The target is an AIR synthase-related protein from Actinomycetes, or possibly one domain of it: EHPDDRVRRAAGPVPGGGGRPGDRVRLTADLGGGWRPGYHGRQWDSTSRRTSAELRQMQGYVAAAQPAAAKDVSMAGIVGTLGMLAEASGCGAVLDVAAVPRPAAATMGDWLTCFPGFAMLTTGPQAEAPAGPADTAVCGELVAGAGVRLRWPDGEITTALAGGVTGMGAAA

We start from this 65-residue minibinder: DDTEVGLLAMRFLRKNGIDIDDMTDDDYDELNDYIKRVIPDFKDYDEDEFKEVVKEMDSMFDLIR

A model of the two together, with the target as the first chain:
Amino acid sequence: EHPDDRVRRAAGPVPGGGGRPGDRVRLTADLGGGWRPGYHGRQWDSTSRRTSAELRQMQGYVAAAQPAAAKDVSMAGIVGTLGMLAEASGCGAVLDVAAVPRPAAATMGDWLTCFPGFAMLTTGPQAEAPAGPADTAVCGELVAGAGVRLRWPDGEITTALAGGVTGMGAAA
Amino acid sequence: DDTEVGLLAMRFLRKNGIDIDDMTDDDYDELNDYIKRVIPDFKDYDEDEFKEVVKEMDSMFDLIR
């Protein structure tokens, strides 16, 4: 069970669950662009400024990297989407907040909760792959249990989502 | 981009129950010392520098339940 051979699987669809406790969490996100007019703090528009080639390269990232699991960051934001990925994987997650790639024009709280133009959470072993103009960084891990916790630079941990229920509900 | 410094300053304010607009010179000295325990090579920030980096971490309080 412990040999982790998920990365060597044939190139096929990558599930939205299938991570395990101990798997690293990686965010790949386009930090270009800005807040959509009228949606400050809620919707980040990186896509309008990208060429078709750049968009295709970013959109192809997951298929090229073949992580154990992947999930597009949705209107639930980075924290909420990480919660969904962890729940689908039967575990919880810890996000290292200082390691999260973030645009200079976005406050951290807004960035972690907004609907981005392109951001992808992946977990578990994966191959190196081109991300086009997107930045990528390991910024957390899956852990036993449920919910999403934030790890701060002083080592302290706080709770962002207590449970693993879809929609950021109570603990499972 | 001083994300770690901003996050640590927020932790300090939260743990001590201090509004940044009410901090004294002694509070700023204590904050600089706190950060140096996490980032040993940290060079002191002044009041204006701390206010800027804390503003960048706005809305993080909404995430802490």

Every structure and binding effect here is computed, not measured. Residues numbered up to 65 are the binder's, and higher numbers are the target's.

The site has two neighbouring parts. Binder helix 1 lies against the target's hydrophobic V97, A98, W152 and P153, with basic R102 and acidic D154 and E156 around them. Helix 3 follows the target from M108 to T113, while helix 2 just reaches D154. The starting design is our first lead.

## L8N, E56D and D58N

L8 rests against target P153 and D154, while E56 and D58 form backbone hydrogen bonds with M108 and G109. The mutant is predicted to be very harmful. No reliable bound structure emerges. Putting polar asparagine at a packing position may be responsible, but we cannot separate the three mutations.

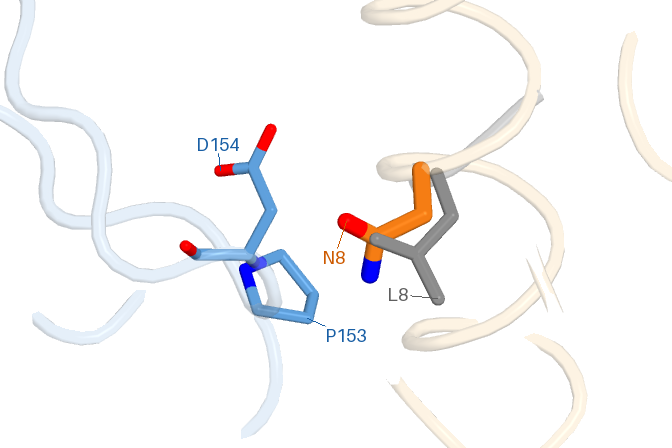
L8N is overlaid on the earlier pose near P153 and D154, with the old side chain gray, the new one orange and target residues blue. Throughout, dashed lines are the polar contacts of just the one model drawn; the text counts only contacts that most of the models share.

## R11N, V38R and I64V

R11 lies against W152 and E156 and forms a salt bridge with D154. V38 touches D154, and I64 touches W152 and T158. Changing all three is expected to reduce affinity sharply, and the binder cannot be placed with confidence. Losing the charge at 11 and shortening two side chains beside W152 are plausible causes.

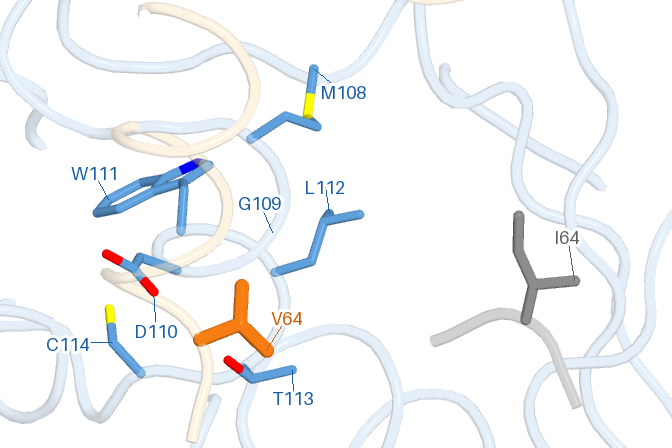
I64V is overlaid on the earlier pose, with target residues M108 through C114.

## K55S, M60T and R65N

K55 grazes T107, M60 nestles among M108, G109, L112 and W152, and the backbone of R65 bonds to that of T159. This mutant is predicted to impair binding severely. Its placement is uncertain, but short, branched threonine probably cannot fill the space that methionine occupies.

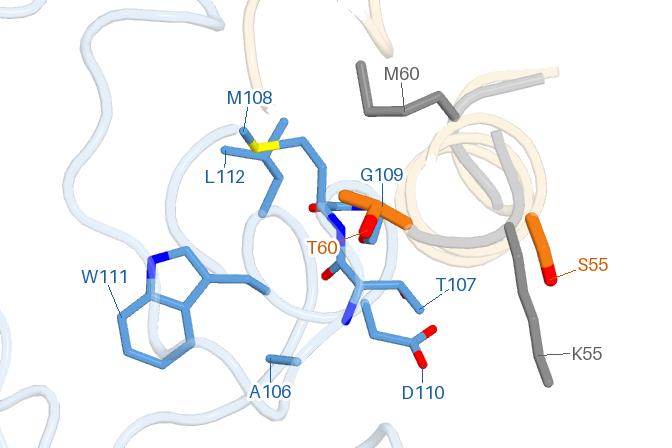
M60T and K55S are overlaid on the earlier pose, with target residues A106 through L112.

## E56Q

Now we remove the charge from E56, the helix 3 residue whose backbone bonds to that of M108. The mutation is predicted to be helpful, and it joins the current lead. Q56 makes the same bond, so the contacts do not explain the gain.

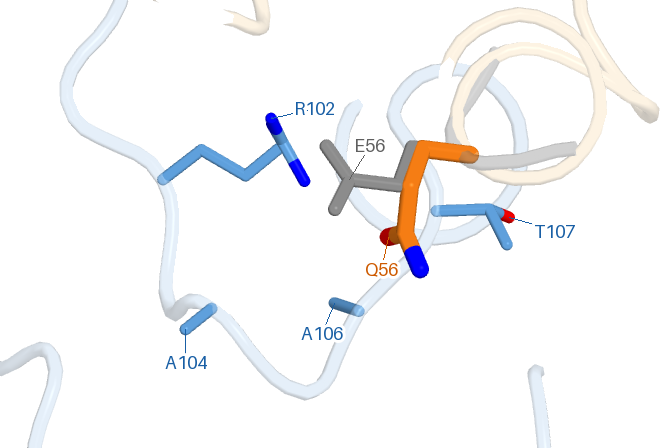
E56Q is shown with target R102, A104, A106 and T107.

## R65D

In the current lead, the terminal R65 only brushes T159 and A160. Reversing its charge is predicted to impair binding. D65 forms a salt bridge with R102, touches T107 and bonds to the backbone of M108, but the binder sits in a different pose. Attractive local contacts need not add up to a better interface.

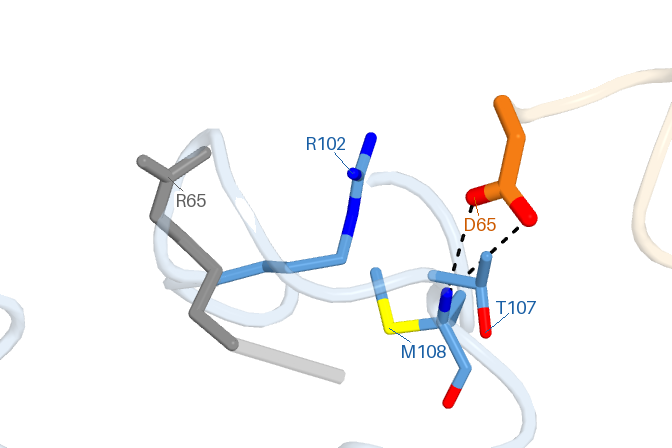
R65D is shown with target R102, T107 and M108, with the old binder overlaid on the new pose.

## D58R

D58, on helix 3, has no lasting target contact in the current lead. Arginine here is expected to reduce affinity greatly. The mutant has no dependable pose, and the contacts offer no explanation.

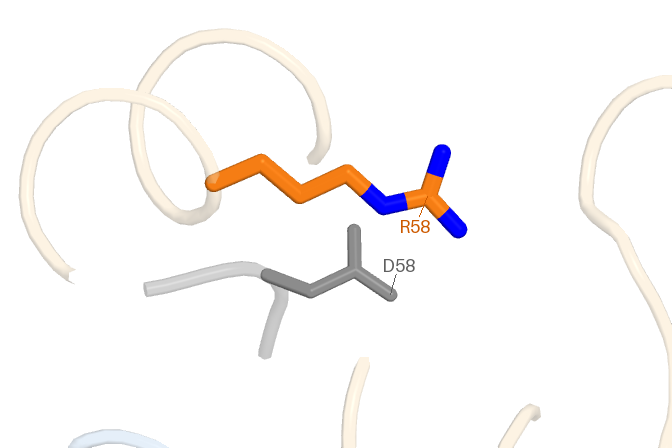
D58R is shown with no target residue close enough to draw.

## M57Q

M57 leans on the target's M108. Replacing it with glutamine is predicted to be harmful. Q57 hydrogen-bonds to the M108 backbone, but Q56 loses its own bond there, and R11 no longer rests on E156. The new polar contact seems a poor trade for packing between two methionines.

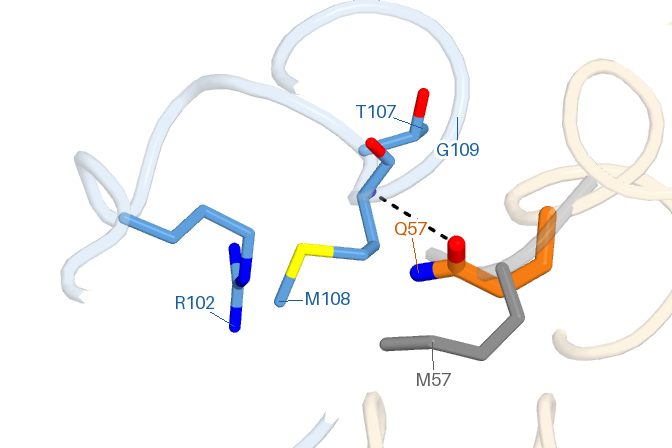
M57Q is shown with target R102, T107, M108 and G109.

## L7I

L7 sits among V97, A98, W152 and P153. Swapping it for its isomer is predicted to impair binding. I7 touches the same residues, while V38 gains contact with P153 and S59 loses its hydrogen bond to D110. Branching closer to the backbone may subtly alter how the helices settle.

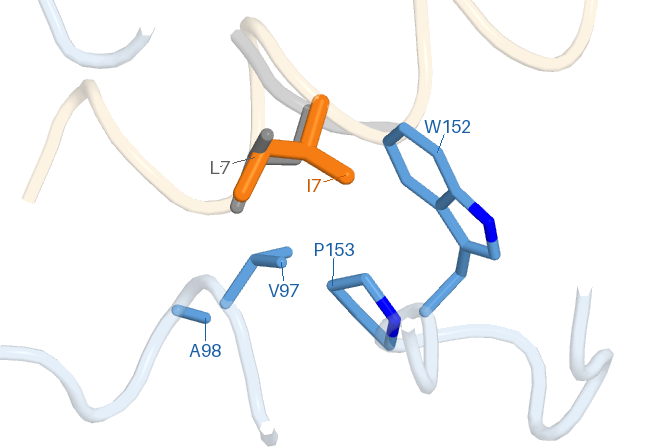
L7I is shown with target V97, A98, W152 and P153.

## L7N, L8R and R65K

L7 and L8 cover the patch around P153, while R65 lightly touches T159 and A160. The combination is predicted to be strongly harmful, and no convincing complex results. The likeliest cause is placing polar and charged groups on a largely hydrophobic surface.

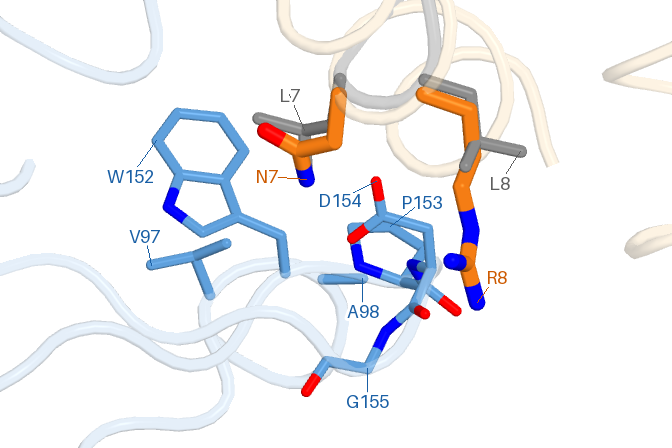
L7N and L8R are overlaid on the earlier pose, with target V97, A98 and W152 through G155.

## T3D, E4A and D58R

T3 hydrogen-bonds to R102, E4 rests on P153, and D58 has no stable partner on the target. This mutant is expected to enhance affinity, and all three mutations enter the current lead.

D3 now forms a salt bridge with R102, A4 still touches P153, and R58 stays unengaged. Elsewhere, M60 reaches V97 and L63 gains a backbone bond to L161, while S59 loses its bond to D110. The new charge pair and the removal of an acid near D154 may both contribute. Notice that D58R alone is predicted to be very harmful, so its effect apparently depends on context.

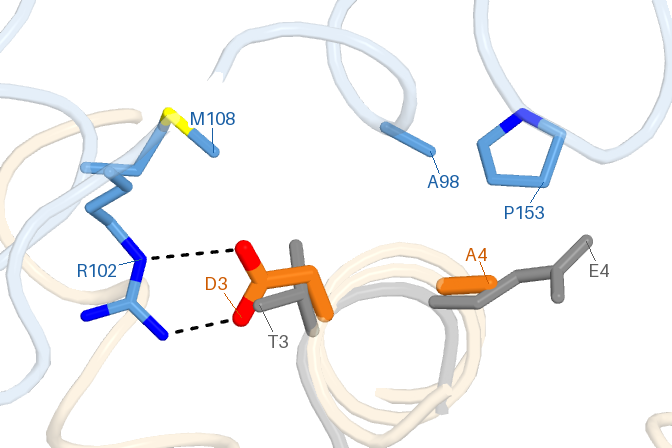
T3D and E4A are shown with target A98, R102, M108 and P153.

## L7P, L8I and R11K

The two leucines cover the P153 patch, and R11 lies on W152 while pairing with both D154 and E156. Together, these mutations are predicted to impair binding greatly. We get no trustworthy pose. Proline is the natural suspect, since it lacks the backbone hydrogen that a helix needs, but this mutant does not isolate it.

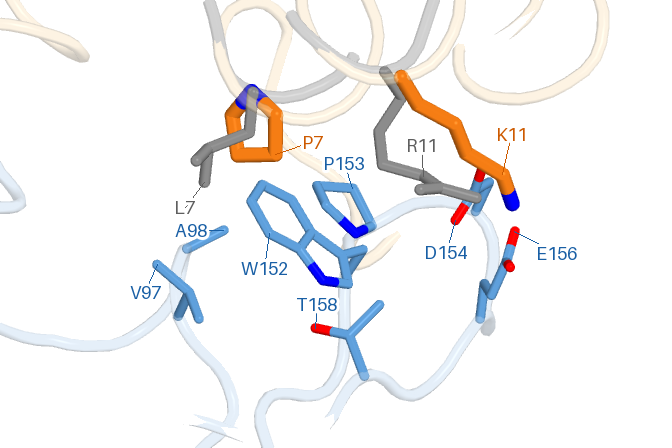
L7P and R11K are overlaid on the earlier pose, with target residues including V97, W152, D154 and E156.

## D33A, L63F and R65D

D33 makes no persistent target contact. L63 touches L112, T113 and L161, and R65 also rests on L161. The mutant is predicted to improve binding and becomes the current lead.

F63 lies against T113, L150 and A160, with a backbone hydrogen bond to T158. D65 just grazes T158, and A33 remains free of the target. The larger ring reaching hydrophobic strand residues is a plausible reason, though the mutations share the credit. R65D, predicted to be harmful alone, is accommodated in this company.

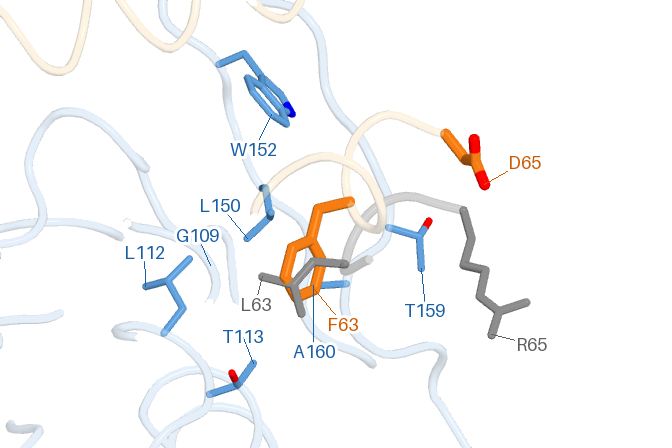
L63F and R65D are shown with target residues including T113, L150, W152 and A160.

## R11K

We return to R11, which lies across W152 and E156 and pairs with both nearby acids. Lysine by itself is predicted to be helpful, and we carry it forward. K11 keeps the W152 contact and both salt bridges, and binder K15 gains a bridge to E156. Perhaps the slimmer side chain makes room for its neighbour. This also points to L7P or L8I as the trouble in the earlier combination.

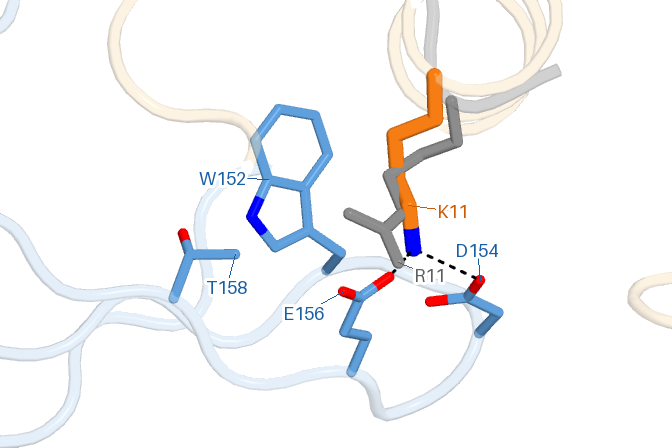
R11K is shown with target W152, D154, E156 and T158.

## Y28F, F42V and D48E

These positions lie in helix 2, a loop and helix 3, and none consistently touches the target. The mutant is predicted to be harmless but no better, so the current lead stays. The new side chains also remain off the interface, which probably explains the result, although M10 gains contact with W152 and Q56 bonds to the backbone of A104.

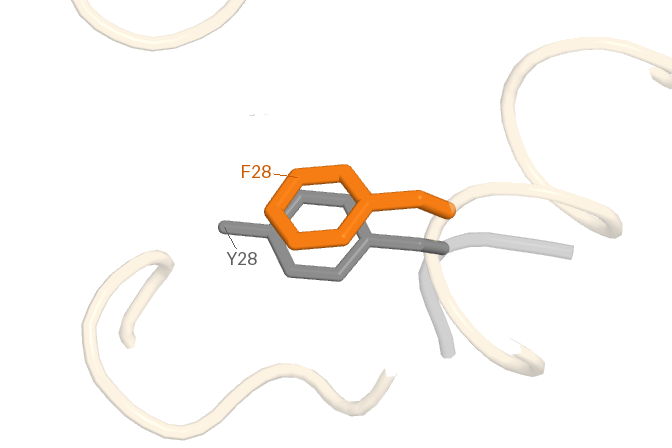
Y28F is shown with no target residue near enough to draw.

## F63D

In the current lead, F63 rests on L150 and A160 and has a backbone hydrogen bond to T158. Aspartate is expected to reduce affinity drastically. D63 holds no lasting contact, and S59, I64 and D65 each lose an interaction, despite new packing by D3 and F61. A small, charged group is probably unable to anchor this end of the binder on a hydrophobic patch.

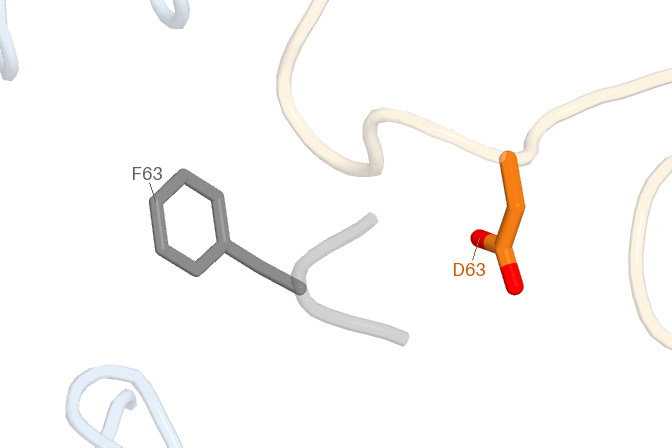
F63D is shown with the old binder overlaid on the new pose and no target residue close enough to draw.

## A4L

A4, near the start of helix 1, sits against P153. Enlarging it to leucine is predicted to be very harmful. The pose shifts and L4 merely brushes L161. K15 loses its salt bridge, and S59 loses hydrogen bonds to T107 and G109. Since glutamate also fits here in earlier designs, the problem may be leucine's branched, greasy bulk rather than length alone.

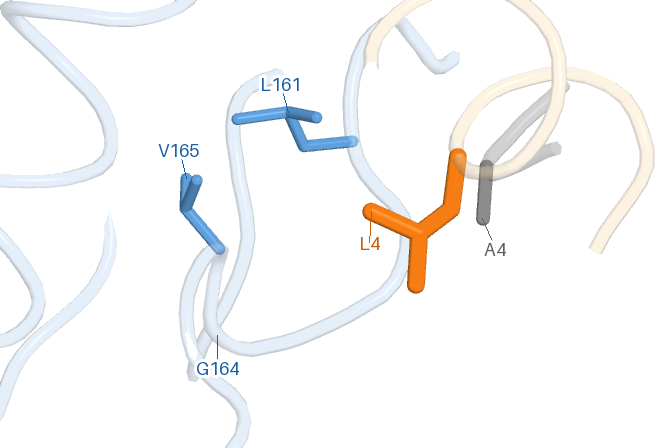
A4L is shown with target L161, G164 and V165, with the old binder overlaid on the new pose.

## F63Y

Here we add a hydroxyl to the ring that rests on L150 and A160. The mutation is predicted to leave binding about the same, and the current lead keeps phenylalanine. Y63 preserves the packing and the bond to T158, suggesting that the ring does the work and the hydroxyl adds little.

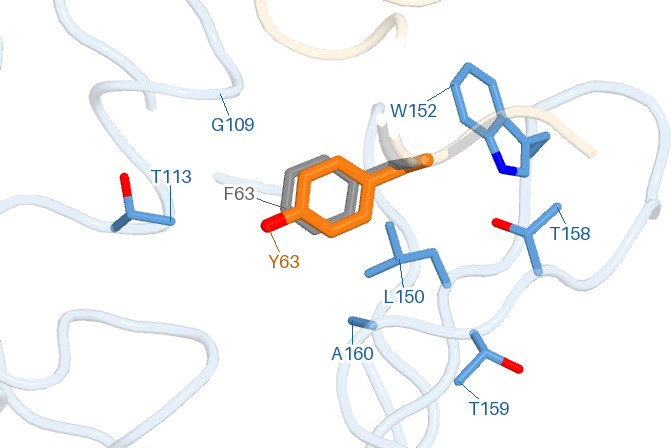
F63Y is shown with target residues including L150, W152, T158 and A160.

## What this target asks of a binder

The best design carries T3D, E4A, R11K, D33A, E56Q, D58R, L63F and R65D. Its interface is modelled with confidence, and it is predicted to bind far better than the start.

Here is its sequence: DDDAVGLLAMKFLRKNGIDIDDMTDDDYDELNAYIKRVIPDFKDYDEDEFKEVVKQMRSMFDFID

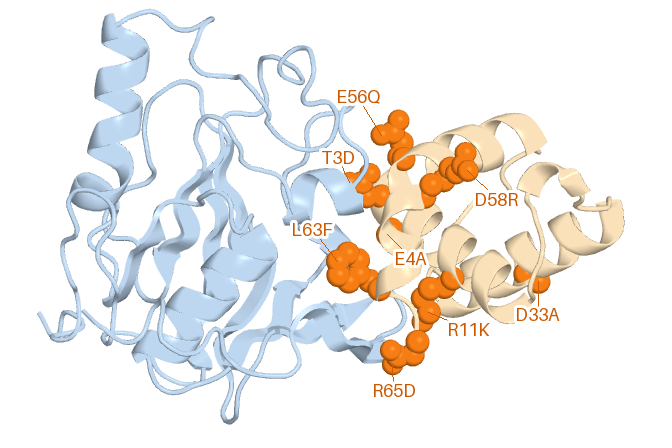
The final complex shows the target in pale blue and the binder in pale orange, with side chains that differ from the start as orange spheres.

The predictions favor a hydrophobic centre around target W152. Binder L7 and L8 cover the P153 patch, M57 and M60 meet M108, and M60 and I64 touch W152 itself. An aromatic residue at 63, either phenylalanine or tyrosine, extends that surface to L150 and A160.

Around the rim, they favor matching charges: an acid at 3 facing R102, and lysines at 11 and 15 facing the acidic D154 and E156 region. Neutral Q56 and small, polar S59 supply hydrogen bonds along T107 to D110, and Y34 bonds to D154.

They argue against leucine in place of the compact A4, isoleucine at 7, and polar replacements in the hydrophobic centre, particularly aspartate at 63. Proline within helix 1 is suspect too. Charge reversals at 58 and 65 are favored only alongside other mutations, so judge them in the context of the whole interface.